User: The target is the histidine-containing phosphotransfer protein of Saponaria officinalis.

Target sequence: MAAGSKESLLRTMDAIITELEQEGLINKYFRLSSQLKEVNGPYFFANLLLTFISDTHNALMEIAKLLDEEFVNFDALDQIAIKLKGSASCIGLVCISRACANLRCGIDVKSHIGCIQAKNEIQHEFGRIHARLDAITQLEQQLILN

Starting minibinder: SKVKIIAAVYLEVIRDVDKDAEDVVEEIKKGLDKSDGNPDAFISFLERFIEKNKGTLSPEVIDILKFQIAALKSL

The two are predicted to dock like this:
């Protein structure tokens, strides 16, 4: 890929990230995590985002399964919430991190309704960013293949 | 140093997540300094730190430290 095409990919990626910042969906750790590819290698950020997308999908499925049980295992639910919140915080996905904190609040008081509402919030906030995380991941991969 | 660049990111995350974690951050900085830029030495320090302190560290801080270890292992 020509240097002009690489610059165009970088501008497109920066535009998507700027939009996410303006919407308040990410904080400074998103760009800092992206910059770690300069240290950890060119695949680092793409793999980070792909792993997070997969982990979030799986977490939402397991949360729903746990909340459908006759006896809710709140300890198992909390372990999922902790892990997802930690990952979201490290990547700078601030709205998802907040939704995970709300799930932990529901768990603390053993509120089934509160946990369902927080699960739906996690699903909603993930839905807001998922396509743009995919787009960023594809742009990162195109930059590597050039 | 690559180890210091990675550590700086995740130490800031820890401070933002847990306002009471300043003592934890300072202890990790000491371990970072002793590691002298060696990623394996810092990983070993972090693993021992988690094991020694898991009864007092918040579960969220522990998960961020594991995230840091994964980043260091990818070097």

Reply: All the structures and outcomes here are computed predictions, and none comes from an experiment.

User: What does P59→W + D63→Q do to the binder?

Reply: This design is predicted to diminish binding. In helix 4, W59 keeps proline's contact with target I82, and Q63 settles against I82, which aspartate only grazed. Binder E60 also gains a hydrogen bond to target S89, so the contacts don't explain the decline.

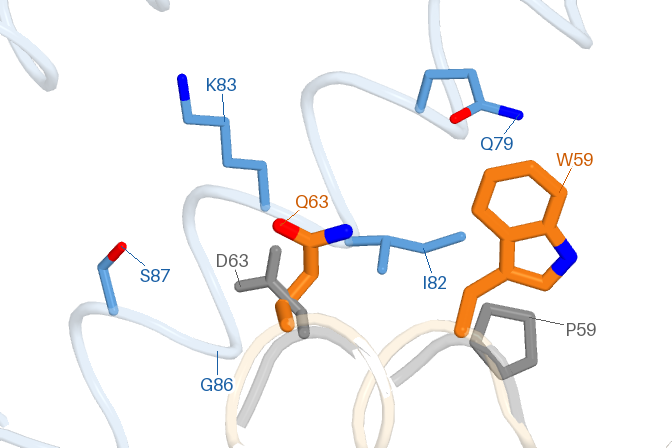
P59→W + D63→Q near target I82 and G86, with old side chains gray, new ones orange and target residues blue. These views use one predicted model apiece and draw its polar contacts as dashes; the text counts only contacts that most of the models share.

User: What about V9→L + F67→Y?

Reply: Expect a much weaker binder, with no reliable placement on the target. V9 in helix 1 only brushes target Y29, L32 and L36, whereas F67 in helix 4 lies against target L48, S87 and C90. A hydroxyl may suit that largely nonpolar patch poorly, but this design cannot separate the substitutions.

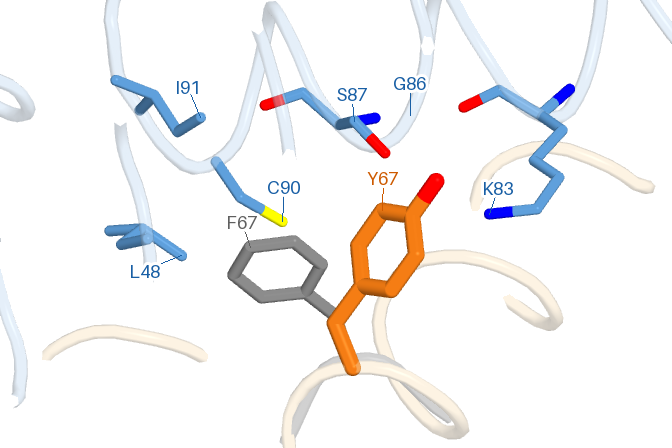
F67→Y laid onto the parent's pose, near target L48, S87 and C90.

User: And P39→L?

Reply: It is predicted to diminish binding sharply. Neither residue at this helix 3 position touches the target consistently, so any effect is probably indirect, perhaps through the binder's fold.

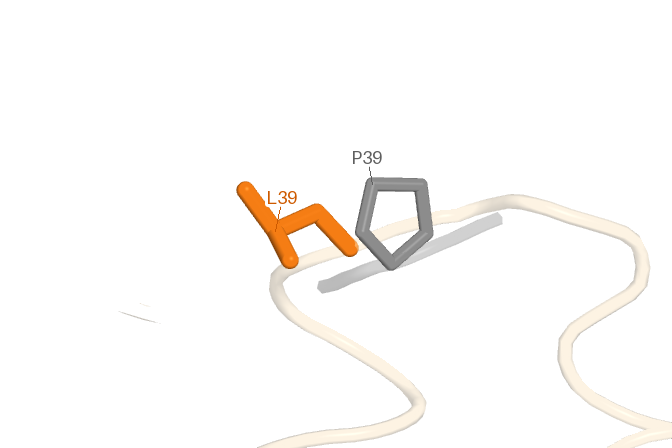
P39→L, with no target residue close enough to draw.

User: How does E12→A fare?

Reply: The design is expected to be a far weaker binder. E12 in helix 1 rests against target Y29 and shares a backbone hydrogen bond with it. With alanine the binding mode becomes uncertain, suggesting that glutamate's reach or charge matters.

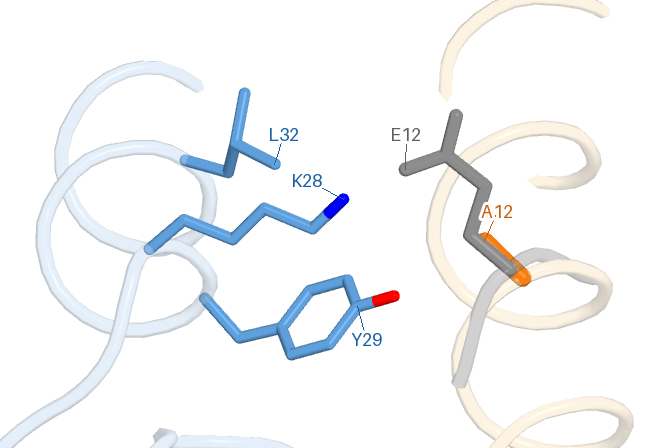
E12→A beside target K28, Y29 and L32.

User: What happens with V13→T + L75→M?

Reply: The pair is predicted to diminish binding greatly, leaving no dependable pose. V13 in helix 1 nestles among target Y29, S89 and C90, while the terminal L75 meets target V39 and N40. Threonine may be too polar for valine's niche, though methionine could also contribute.

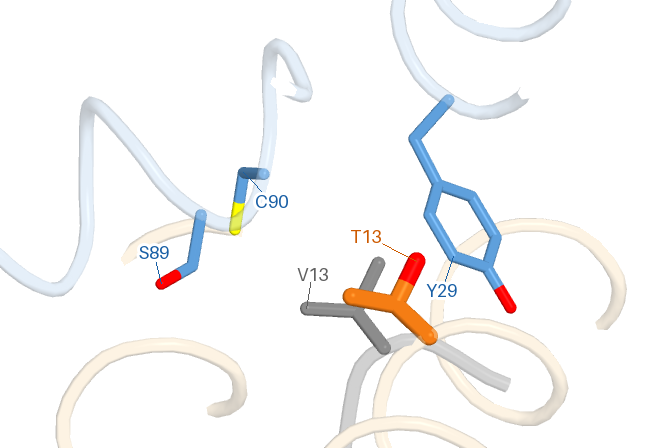
V13→T among target Y29, S89 and C90.

User: And D63→P + I64→E?

Reply: A much weaker binder is expected, and its position is unresolved. D63 only skims the target, but I64 sits against target C90. Proline could distort helix 4, and glutamate puts a charge at a nonpolar contact, so either could be responsible.

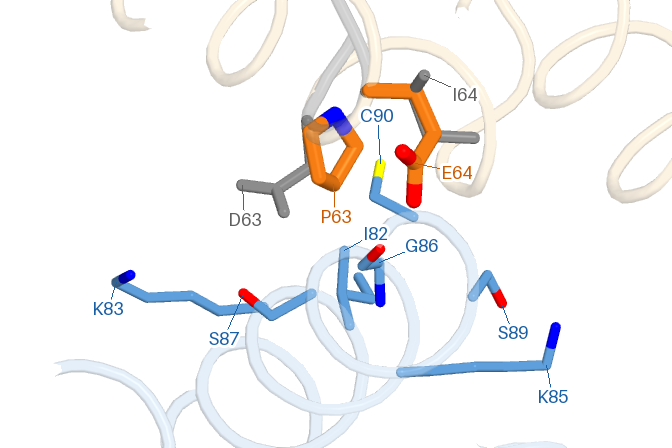
D63→P + I64→E laid onto the parent's pose, near target I82, G86 and C90.

User: What does A71→V do?

Reply: It is predicted to boost binding greatly, and this design becomes the parent sequence. Like alanine, V71 in helix 4 touches target F44 and forms a backbone hydrogen bond with target N40. With the partners unchanged, the larger nonpolar side chain probably fills the space beside the aromatic ring better.

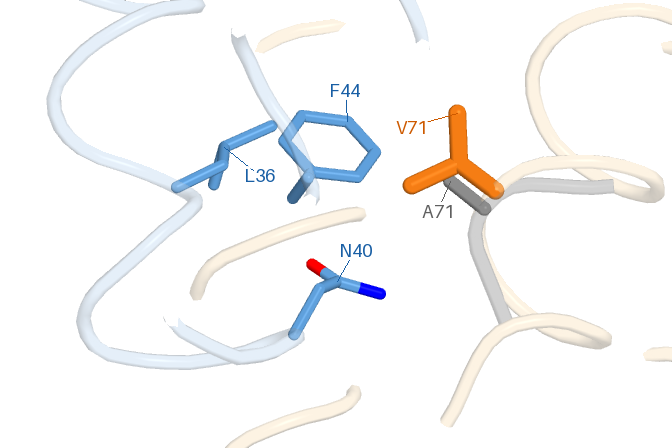
A71→V near target L36, N40 and F44.

User: What about E12→I?

Reply: This is expected to be a far weaker binder than the new parent sequence. No trustworthy pose remains to replace glutamate's contacts with target Y29. Nonpolar bulk apparently serves no better here than alanine does.

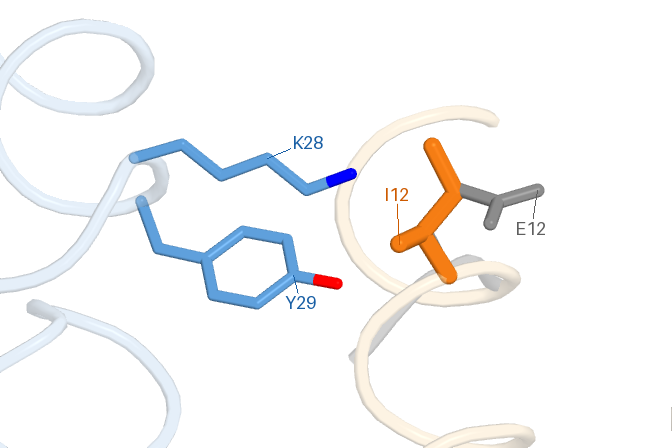
E12→I laid onto the parent's pose, beside target K28 and Y29.

User: And Y10→L?

Reply: The substitution is predicted to diminish binding severely. Y10 in helix 1 spans target L36 and C90, and with leucine the complex is poorly defined. The shorter side chain may lack the reach this position needs.

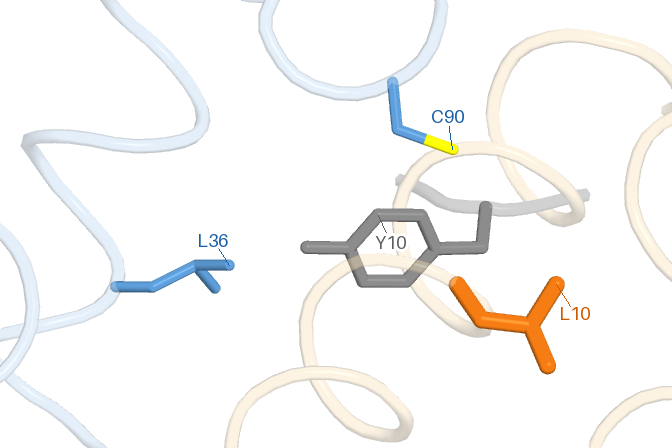
Y10→L near target L36 and C90.

User: How does E22→D fare?

Reply: It is expected to give a stronger binder and joins V71 in the parent sequence. This helix 2 position makes no lasting target contact with either acidic residue, so the interface offers no explanation.

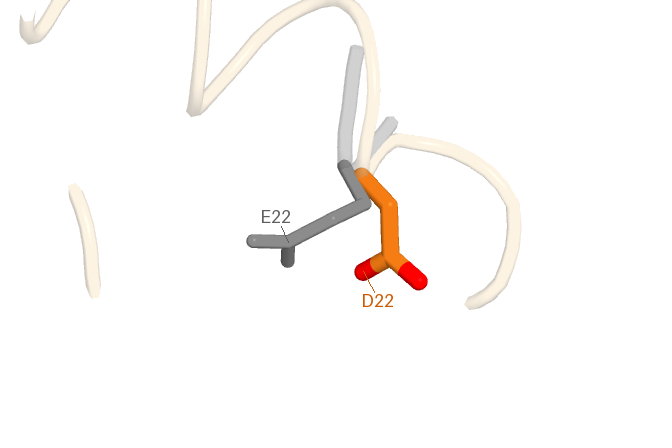
E22→D, with no target residue close enough to draw.

User: What happens with A70→F?

Reply: A weaker binder is expected. A70 in helix 4 has no regular target contact, and phenylalanine only grazes target L48. Meanwhile binder V9 loses touch with target L32, binder E60 loses its salt bridge to target K85, and binder S74 its hydrogen bond to target N40. The ring may nudge the binder out of position.

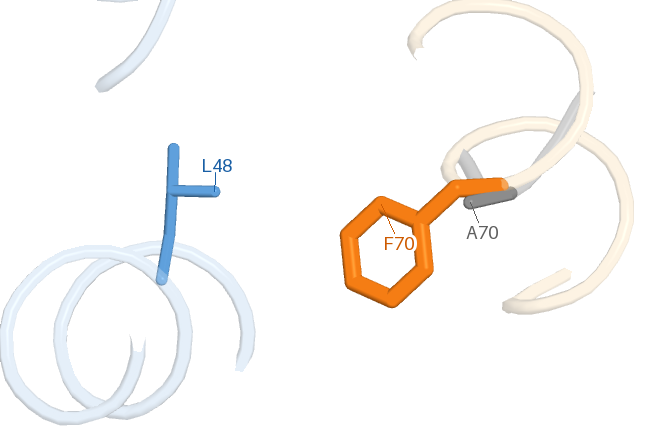
A70→F beside target L48.

User: And E12→K?

Reply: It is predicted to diminish binding markedly. In the current parent sequence, E12 also forms a salt bridge with target K28. Lysine keeps the contacts with target Y29 but loses that bridge, and binder V9 leaves target L32. Together with the alanine and isoleucine designs, this suggests a need for negative charge here.

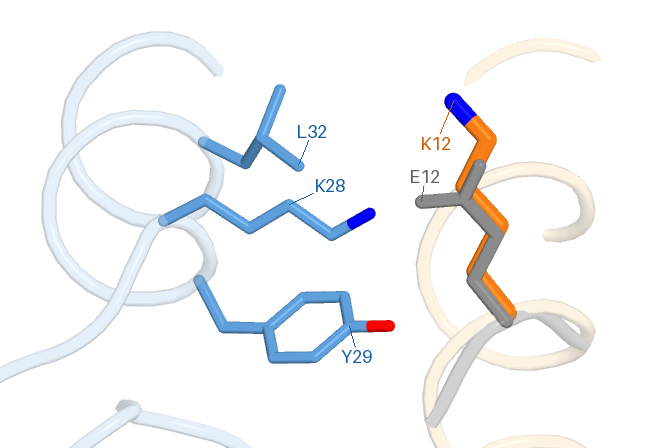
E12→K beside target K28, Y29 and L32.

User: What does I6→N + D63→A do?

Reply: The pair is predicted to boost binding, and both substitutions enter the parent sequence. In helix 1, I6 leans on target V39, whereas N6 meets target L36 and hydrogen bonds to target N40. A63 keeps aspartate's contact with target I82.

Elsewhere, binder V9 gains contact with target L36 as binder Y10 loses it, and binder V71 and S74 give up their hydrogen bonds to target N40. Asparagine's amide may be a better partner for N40, or removing a charge beside nonpolar I82 may help; neither substitution is tested alone.

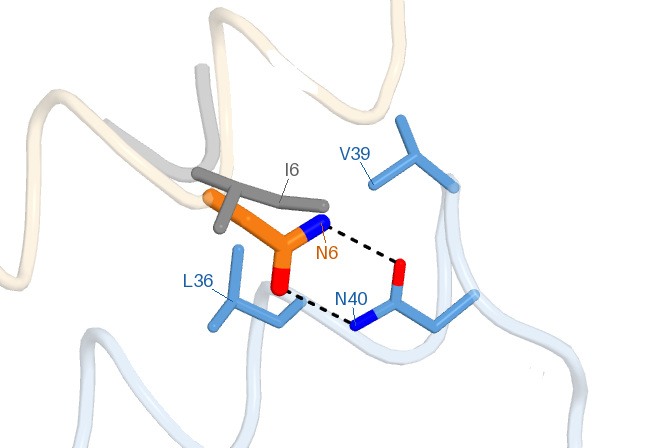
I6→N near target L36, V39 and N40.

User: What about D16→A?

Reply: Predicted binding is about the same, so the parent sequence stays. Alanine in helix 1 still touches target Y29 but lacks aspartate's hydrogen bond to it, which therefore seems dispensable.

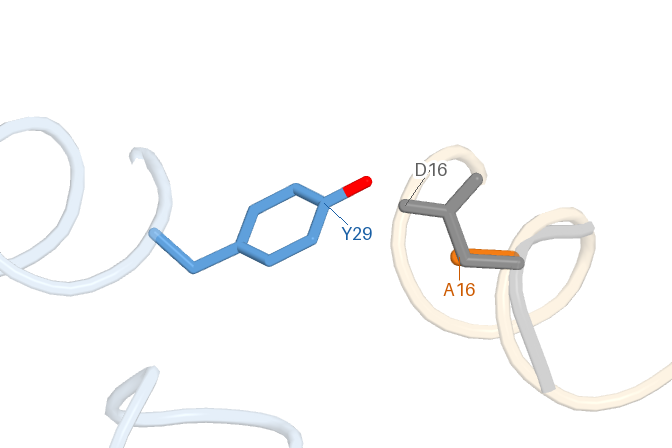
D16→A beside target Y29.

User: And Y10→R?

Reply: The design is expected to bind about as well as the parent sequence, which is retained. Y10 now rests on target C90, while arginine only brushes target L36 and C90. Its length might explain why it is tolerated where leucine is not, but the parent sequences also differ.

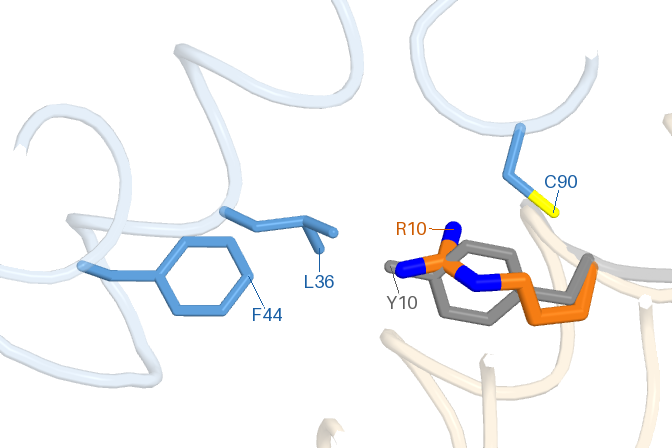
Y10→R near target L36, F44 and C90.

User: How does V9→L fare alone?

Reply: It is predicted to leave binding essentially unchanged and is not carried forward. Leucine keeps valine's contacts with target L32 and L36 and also reaches target Y29. This casts suspicion on F67→Y in the earlier pair, though that design has a different parent sequence.

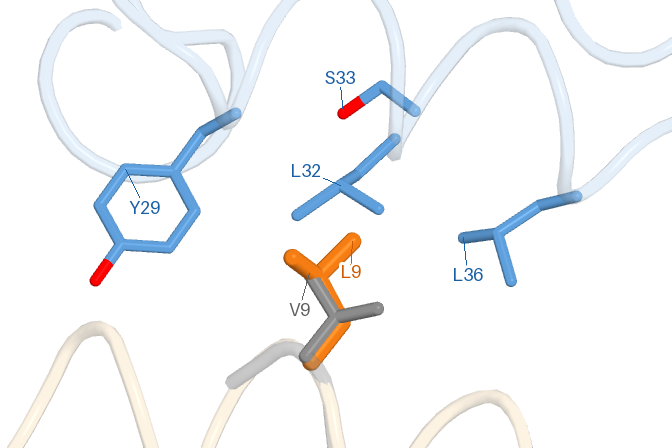
V9→L near target Y29, L32 and L36.

User: What happens with E60→L?

Reply: No real change in binding is expected, and the parent sequence keeps E60. Leucine in helix 4 still lies against target K85 but loses glutamate's salt bridge, now with target R104. That charge pair seems to add little, or nonpolar contact makes up for it.

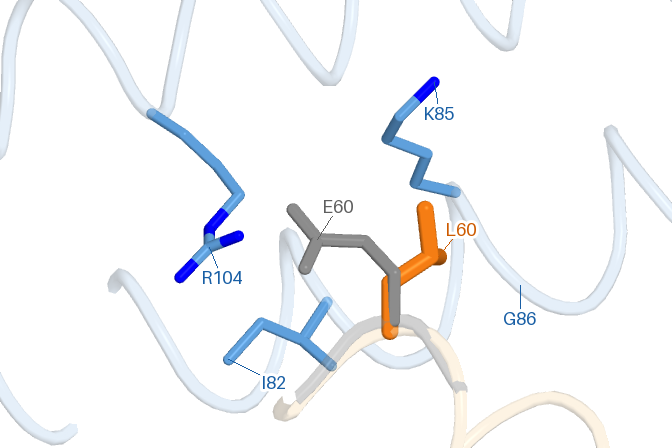
E60→L near target I82, K85 and R104.

User: Which design is best overall?

Reply: The one carrying I6→N + E22→D + D63→A + A71→V. It is expected to be a much stronger binder than the starting sequence, and its interface is modelled with confidence.

Final sequence: SKVKINAAVYLEVIRDVDKDADDVVEEIKKGLDKSDGNPDAFISFLERFIEKNKGTLSPEVIAILKFQIAVLKSL

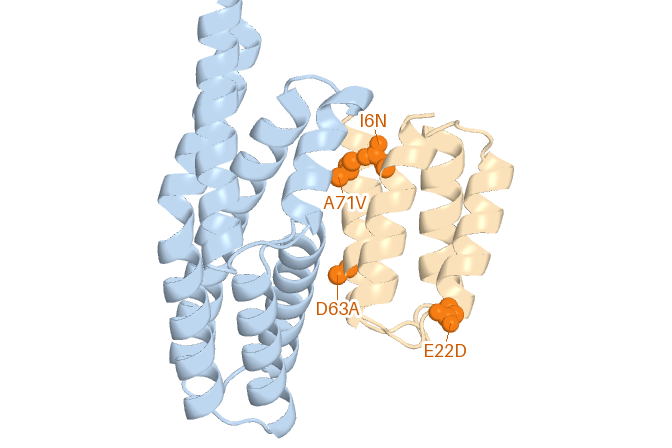
The final complex, with the target pale blue, the binder pale orange and side chains that differ from the start as orange spheres.

User: What does this target want from a binder?

Reply: The predictions favor a largely nonpolar face built from binder helices 1 and 4, with a few well-placed polar groups. The clearest preferences are valine over alanine at binder position 71, against target F44, and glutamate at binder position 12, beside target K28 and Y29.

Binder V13, I64 and F67 gather around target C90 and seem best kept nonpolar, although they change only in paired substitutions. Binder position 9 accepts valine or leucine against target L32 and L36, and position 10 appears to suit a long side chain, tyrosine or arginine. Binder N6, facing target N40, and A63, facing target I82, are favored as a pair. The polar bonds of binder D16 and E60 look optional.

In the binder, the predictions argue against alanine, isoleucine or lysine at 12, leucine at 10, a bulky ring at 70 and, probably, proline within helix 4. Away from the interface, they favor D22 and keeping P39, for reasons the contacts do not reveal.